Student: A tryptophan on a helix marks this site on our target, a TPM domain-containing protein.

The target sequence is: MKIPFLSKQPKHFFKPEEEDQLIAAIREAEAKSSGEIRVHVEPKFKGEDAFARALVCFKELEMQKTKQQNGVLFYLAYEQHKFAIVADQGINAVVPANFWDEIRDNLHTAFQKKQFLEGLKAAILQTGEQLKAHFPHAGDDDQNELPDEISKA

The starting minibinder, 74 residues long, is: RPRRPRPRLLLVFVIDWDGDVPDPVFAPLDDDPGIGREYRAFLRARRRARTRAERRAANHAFDAAWRAYVRAHR

Backbone model:
């Protein structure tokens, strides 16, 4: 028996309550700053490799449109065991020299232990500390930034 | 004589969490005449790479080209 529409992969790597926690972490990390943090989760990357895919996702999420070049994408291809961090030029210019190395290493360790939610939340909040420190934003800005939702394919 | 714009660079880490932790790579946001030849060569080398060592070599080659480019435009 052939099921012609079973090509869709499950889209819920994180349970709804886990997605809520990630969204809450993103909102907390963006509070009081002009920076944008997004997470894109999919089973497998499309195209040639995760490097190319993460760059496409960065552009499709319009993360290059922050005024201070301070967008950060956390990308996950969970069936292929790959993750990527894409960080814009503005935030790269101001973070400590080893900042992304520490984020990368901590995510690597957490993901090896299957602690995906915990690892991503920590990375999001640490990035948010840098955004608040270097790109402070006057309190209550009601203008929409990039969408806070988890991006999924 | 118009000067070519500096490329806007994104910092990219791509990690296989079952494998090694590679060095970061800088990627131009858009096609860029200033470093674009080296970047396109890097992309081709990454597509052909079949081993971790080949991927690392491609990353290091582009990182070296990028460091030289930045030095020349400081």
């Amino acid at each position: 028996m052939k099921i012609p529409f079973l090509s869709k992969q499950p889209k819920h790597f994180f349970k709804p309550e886990e997605e809520d926690q990630l969204i809450a972490a993103i909102r907390e990390a963006e509070a009081k700053s002009s920076g944008e943090i997004r997470v894109h989760v999919e089973p497998k990357f499309k195209g040639e490799d995760a490097f190319a895919r993460a760059l496409v996702c960065f552009k499709e999420l319009e993360m290059q449109k922050t005024k201070q070049q301070n967008g950060v994408l956390f990308y996950l291809a969970y069936e292929q065991h790959k993750f990527a961090i894409v960080a814009d030029q503005g935030i790269n210019a101001v973070v400590p020299a080893n900042f992304w190395d520490e984020i990368r290493d901590n995510l690597h360790t957490a993901f090896q232990k299957k602690q995906f939610l915990e690892g991503l939340k920590a990375a999001i909040l640490q990035t948010g500390e840098q955004l608040k420190a270097h790109f402070p934003h006057a309190g209550d800005d009601d203008q929409n930034e990039l969408p806070d939702e988890i991006s999924k394919a | 004589r118009p000067r070519r714009p500096r490329p806007r660079l994104l910092l990219v880490f791509v990690i296989d969490w079952d494998g090694d932790v590679p060095d970061p790579v800088f990627a131009p946001l858009d096609d860029d005449p200033g470093i674009g030849r080296e970047y396109r060569a890097f992309l081709r080398a990454r597509r052909r790479a079949r081993t971790r060592a080949e991927r690392r070599a491609a990353n290091h080659a582009f990182d070296a080209a990028w460091r030289a480019y930045v030095r020349a435009h400081r």

How do they meet?

Tutor: All structures and binding effects here come from computation, not from experiment. The binder's first strand pairs, backbone to backbone, with the target strand carrying Phe83, Ile85 and Ala87. Its side chains point alternately toward that tryptophan, Trp100, and toward the target's Phe51 and Phe58.

Student: What does L10V+F13D do?

Tutor: It brings a large predicted loss, with no reliable bound arrangement. Binder Leu10 originally rests on target Phe58, Val86 and Asp88, and binder Phe13 on target Ile85, Trp100 and Arg104. Shrinking one hydrophobic side chain and charging the other probably undermines both patches.

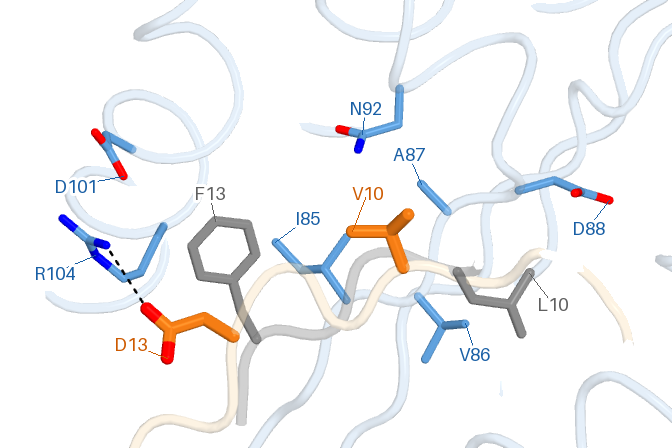
L10V+F13D near target Ile85, Val86, Asp88 and Arg104, with old side chains gray, new ones orange and target residues blue. In every panel, a dashed line is a polar contact in that particular model; the discussion ignores those that don't recur across predictions.

Student: And R8H+P24G?

Tutor: This mutant is a better predicted binder and becomes the best design so far. Binder Arg8 forms a salt bridge with target Asp88; histidine hydrogen-bonds to it instead, staying against target Gln69 and Gln89. Binder Pro24 only grazes the target, and glycine makes no lasting contact. Either change could be responsible.

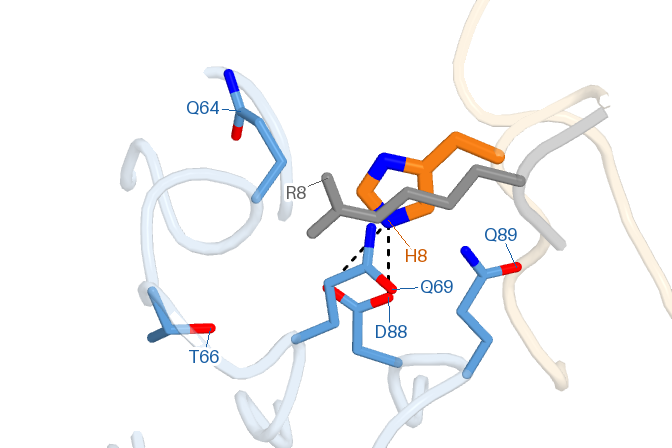
R8H among target Gln64, Gln69, Asp88 and Gln89.

Student: What about F13D+V25M?

Tutor: It is predicted to diminish binding sharply, and no convincing complex emerges. Binder Val25 normally touches target Phe51, so methionine might interfere there, but the recurring suspect is aspartate replacing the ring beside target Trp100.

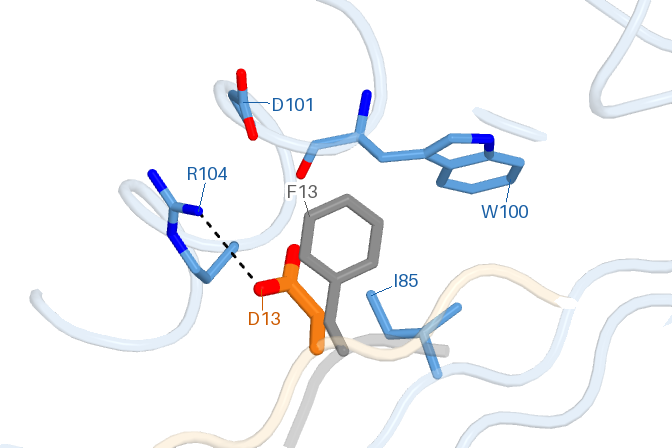
F13D beside target Ile85, Trp100, Asp101 and Arg104.

Student: How does P7A+P28F fare?

Tutor: It gives a large predicted gain, and both changes are kept. Binder Ala7, much like the proline, just skims target Gln89, while binder Phe28 newly brushes target Leu55. Elsewhere, binder Asp23 gains a salt bridge to target Arg104, and binder His8 a hydrogen bond to the backbone of target Gln64, though some packing disappears. Removing prolines may let the loops settle differently; the direct contacts explain little.

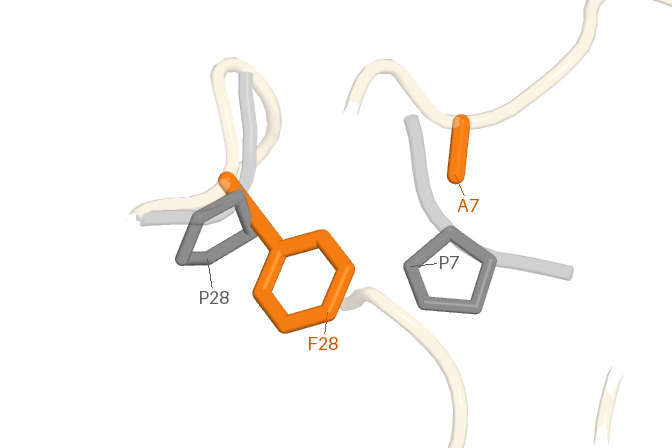
P7A+P28F, with no target residue near enough to draw.

Student: What happens with F26Y?

Tutor: Predicted binding is about the same, so it is not adopted. Neither ring, on the binder's second strand, steadily touches the target.

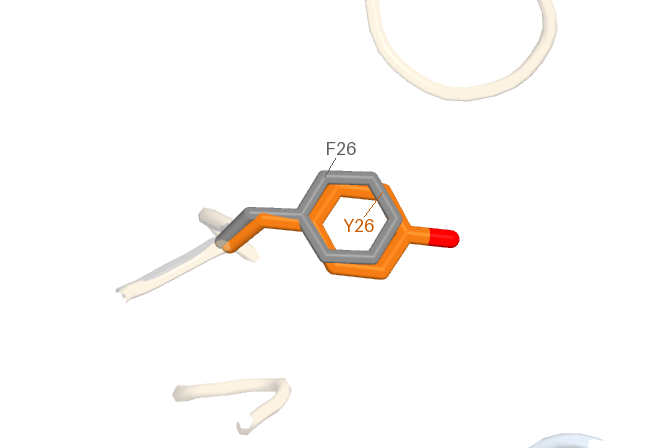
F26Y, with no target residue near enough to draw.

Student: And V12I+N59E?

Tutor: That is a far poorer predicted binder. Binder residue 12 meets target Phe51 and Val86 as either valine or isoleucine, while residue 59, in the binder's second helix, has no stable target contact in either form. Binder His8 loses its hydrogen bond to target Gln64, but the cause of so large a drop is unclear.

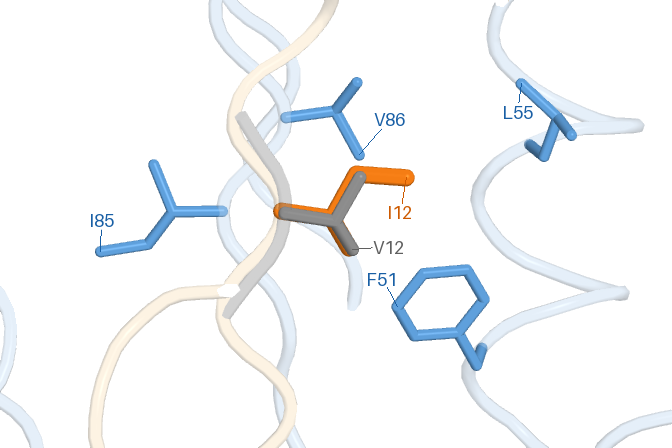
V12I near target Phe51, Leu55, Ile85 and Val86.

Student: What of V12M+F13D?

Tutor: The pair is predicted to be very harmful. Binder Met12 adds contact with target Leu55. Binder Asp13 keeps the strand pairing and forms a salt bridge to target Arg104, but gives up packing against target Ile85 and Trp100. A charge pair apparently cannot replace that hydrophobic cover.

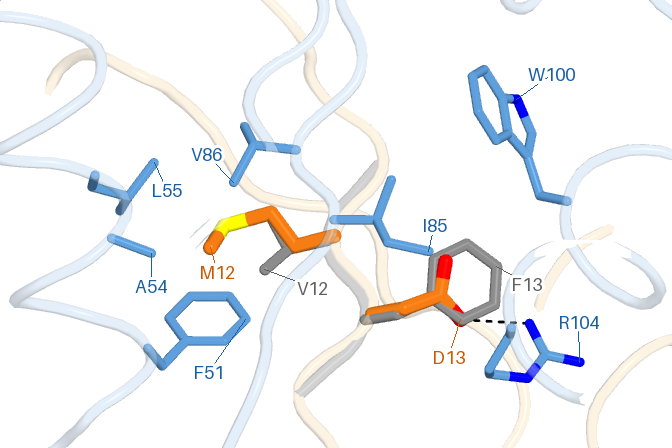
V12M+F13D near target Phe51, Leu55, Ile85, Trp100 and Arg104.

Student: And V12I alone?

Tutor: It is predicted to be harmless, without earning a place. Isoleucine preserves valine's contacts with target Phe51 and Val86. That implicates N59E, alone or in combination, in the earlier loss.

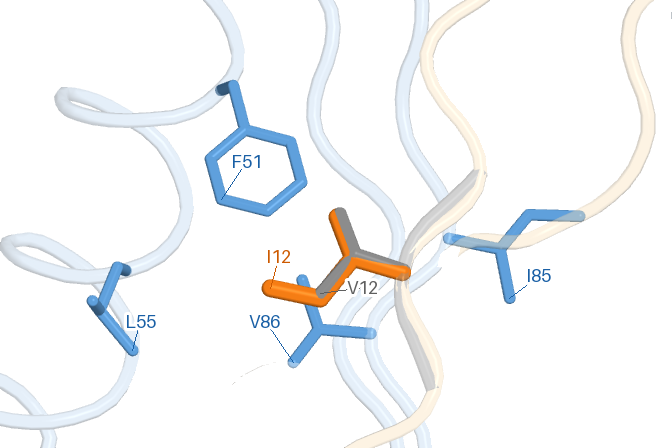
V12I beside target Phe51 and Val86.

Student: What does F13I do?

Tutor: The predicted loss is large. Isoleucine still reaches target Ile85, Trp100 and Arg104, so the list of neighbours does not explain it. Since this change stands alone, hydrophobicity seems insufficient here: a broad, flat ring probably fits against tryptophan and arginine better than a branched chain.

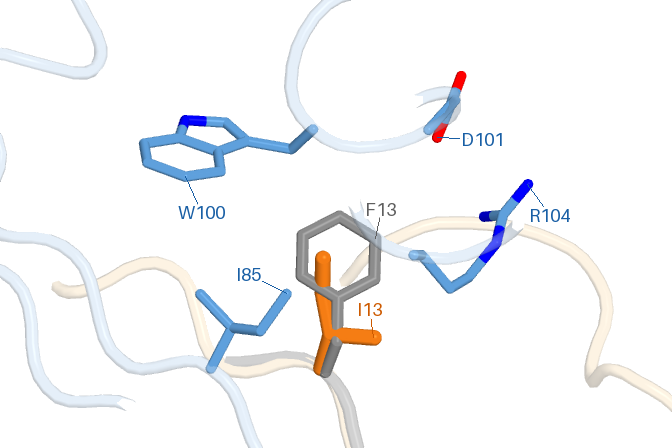
F13I beside target Ile85, Trp100 and Arg104.

Student: How about L11Y+G19Y?

Tutor: Binding is predicted to diminish greatly. Binder Tyr11 adds contact with target Trp100, and both positions keep their backbone hydrogen bonds, to target Ala87 and His108 respectively. However, binder Pro22 loses its backbone bond to target Arg104. Crowding at position 11 or losing a flexible loop glycine could be to blame.

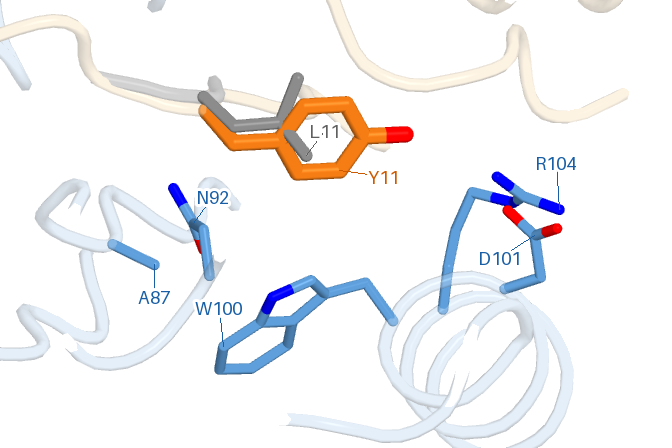
L11Y near target Ala87, Asn92 and Trp100.

Student: And I15L+P22V?

Tutor: Predicted binding holds level, and the best design so far stays. Binder Leu15 retains isoleucine's packing with target Phe83 and Arg104, though not His108. Binder residue 22 bonds to target Arg104 through its backbone, which valine also supplies.

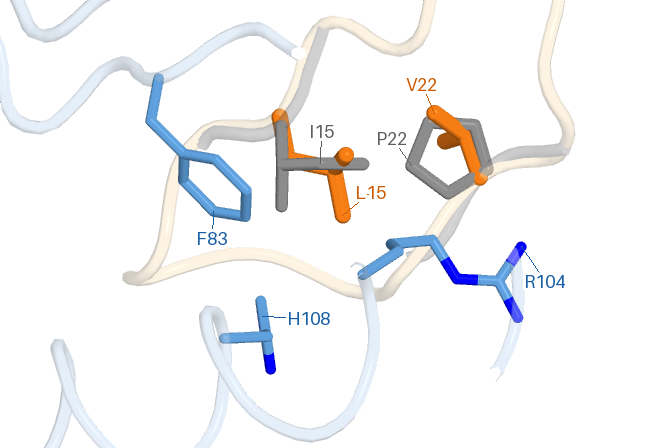
I15L+P22V near target Phe83, Arg104 and His108.

Student: What comes of L10Y+D18E?

Tutor: A much poorer predicted binder, with no dependable placement on the target. Tyrosine may be too bulky for binder Leu10's spot by target Phe58 and Val86, or the longer glutamate may upset binder Asp18's hydrogen bond to target His81. The two cannot be separated.

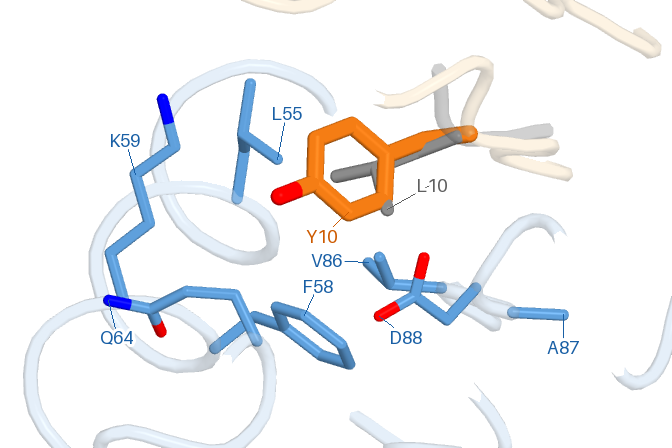
L10Y among target Leu55, Phe58, Val86 and Asp88.

Student: And R6V+I15R?

Tutor: This is predicted to be strongly harmful. Binder Val6 drops the arginine's faint contacts with target Lys67 and Gln69. Binder Arg15 keeps isoleucine's neighbours and hydrogen-bonds to target His108, but puts a positive charge beside target Arg104. Repulsion is a plausible cause, though not isolated.

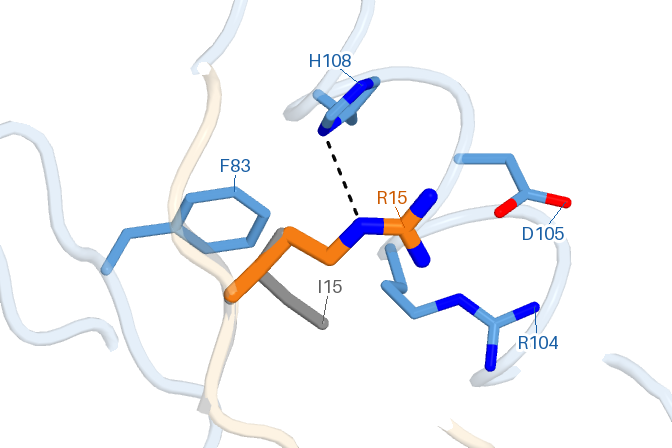
I15R near target Phe83, Arg104, Asp105 and His108.

Student: What about W17M+W66Q?

Tutor: It is a predicted loss. Binder Trp17 lies in a largely aromatic pocket including target Leu76, Tyr78, Phe83, Phe111 and Phe116. Methionine reaches much of it but loses target Tyr78, Lys82 and Gln112, suggesting a looser fit. Binder Trp66's hydrogen bond to target Gln89 also goes, so both changes may contribute.

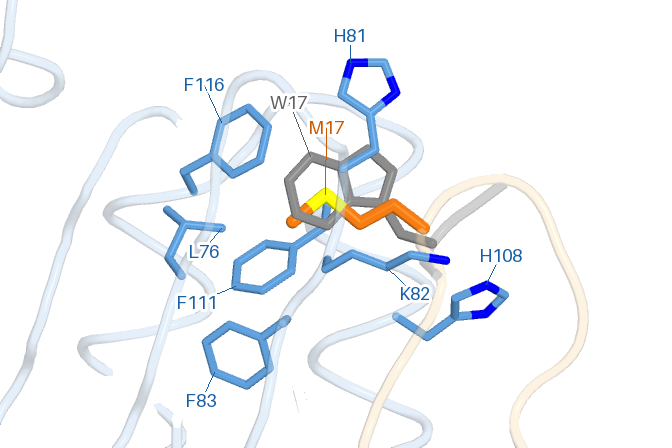
W17M among target Leu76, His81, Phe83, Phe111 and Phe116.

Student: How does V25L do?

Tutor: It is predicted to be neutral and is left out. Either side chain leans on target Phe51 from the binder's second strand, so there seems to be room for slightly more hydrophobic bulk.

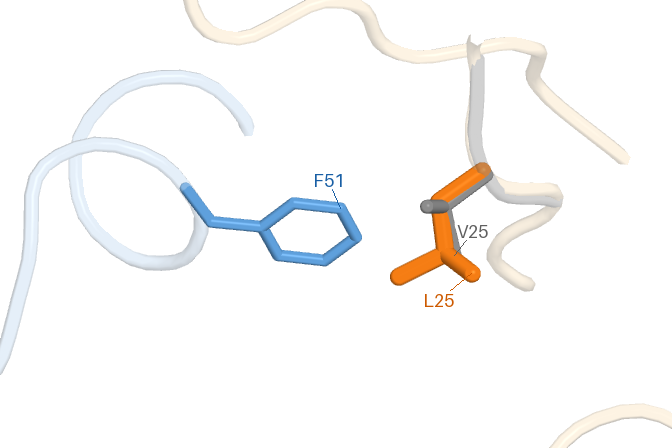
V25L beside target Phe51.

Student: And L11P?

Tutor: A large predicted loss follows, with no trustworthy complex. Binder Leu11 pairs through its backbone with target Ala87. Proline lacks the amide hydrogen and fits strands poorly, so it probably breaks that pairing.

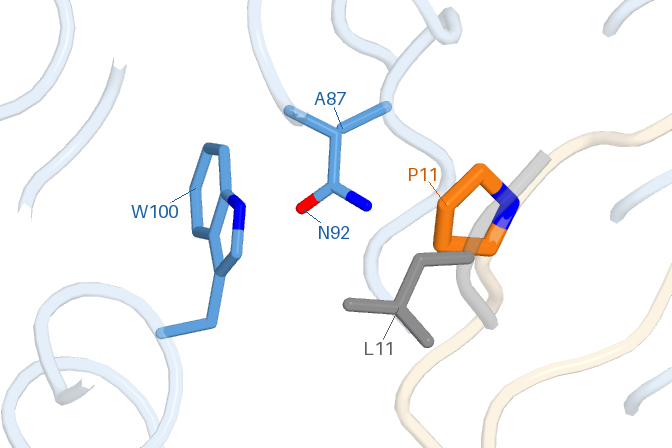
L11P near target Ala87, Asn92 and Trp100.

Student: What does D30E do?

Tutor: It is predicted to boost binding and is carried forward. Neither acid, in a binder loop, holds a target contact. Neighbouring Leu29 gains packing with target Leu55, while binder His8 loses its hydrogen bond to target Gln64. Any benefit seems indirect, perhaps from a shifted loop.

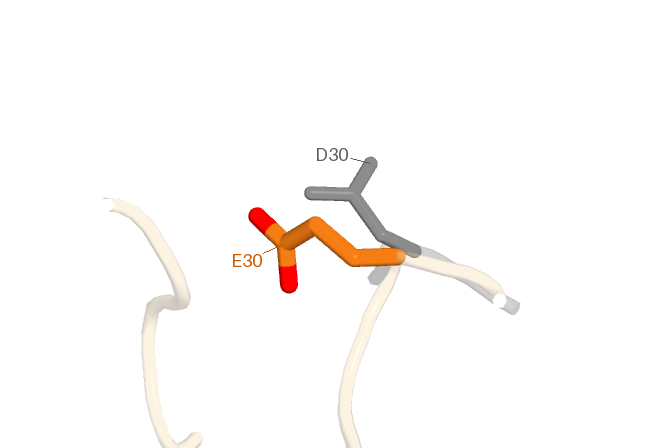
D30E, with no target residue near enough to draw.

Student: Which design comes out on top?

Tutor: The one with P7A+R8H+P24G+P28F+D30E, a far better predicted binder than the start.

Its sequence is: RPRRPRAHLLLVFVIDWDGDVPDGVFAFLEDDPGIGREYRAFLRARRRARTRAERRAANHAFDAAWRAYVRAHR

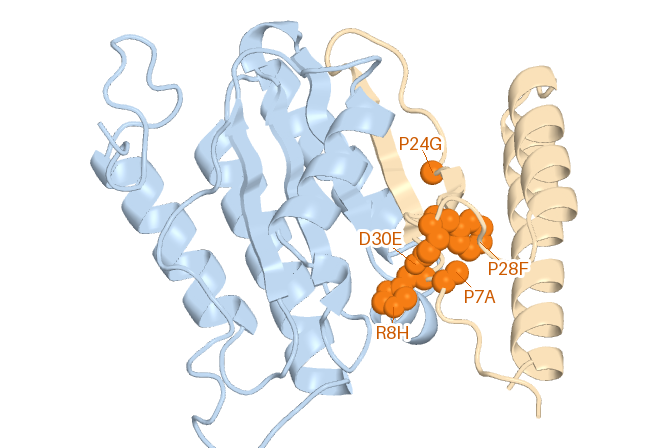
The final complex, target pale blue and binder pale orange, with side chains that differ from the start as orange spheres.

Student: So what does this target want?

Tutor: The predictions favor an unbroken backbone pairing through binder residues 9, 11, 13, 15 and 17. The clearest side-chain preference is phenylalanine at 13, against target Trp100. Paired changes suggest keeping leucine at binder position 10 and tryptophan in the aromatic pocket at 17. Medium hydrophobic side chains suit 12 and 25, by target Phe51, and 15, by target Phe83.

They disfavor proline at binder position 11, aspartate or isoleucine at 13 and, less certainly, tyrosine at 10, 11 or 19, arginine at 15 and glutamate at 59. The predicted gains come from changes around the edge of the interface, with the central strand left intact.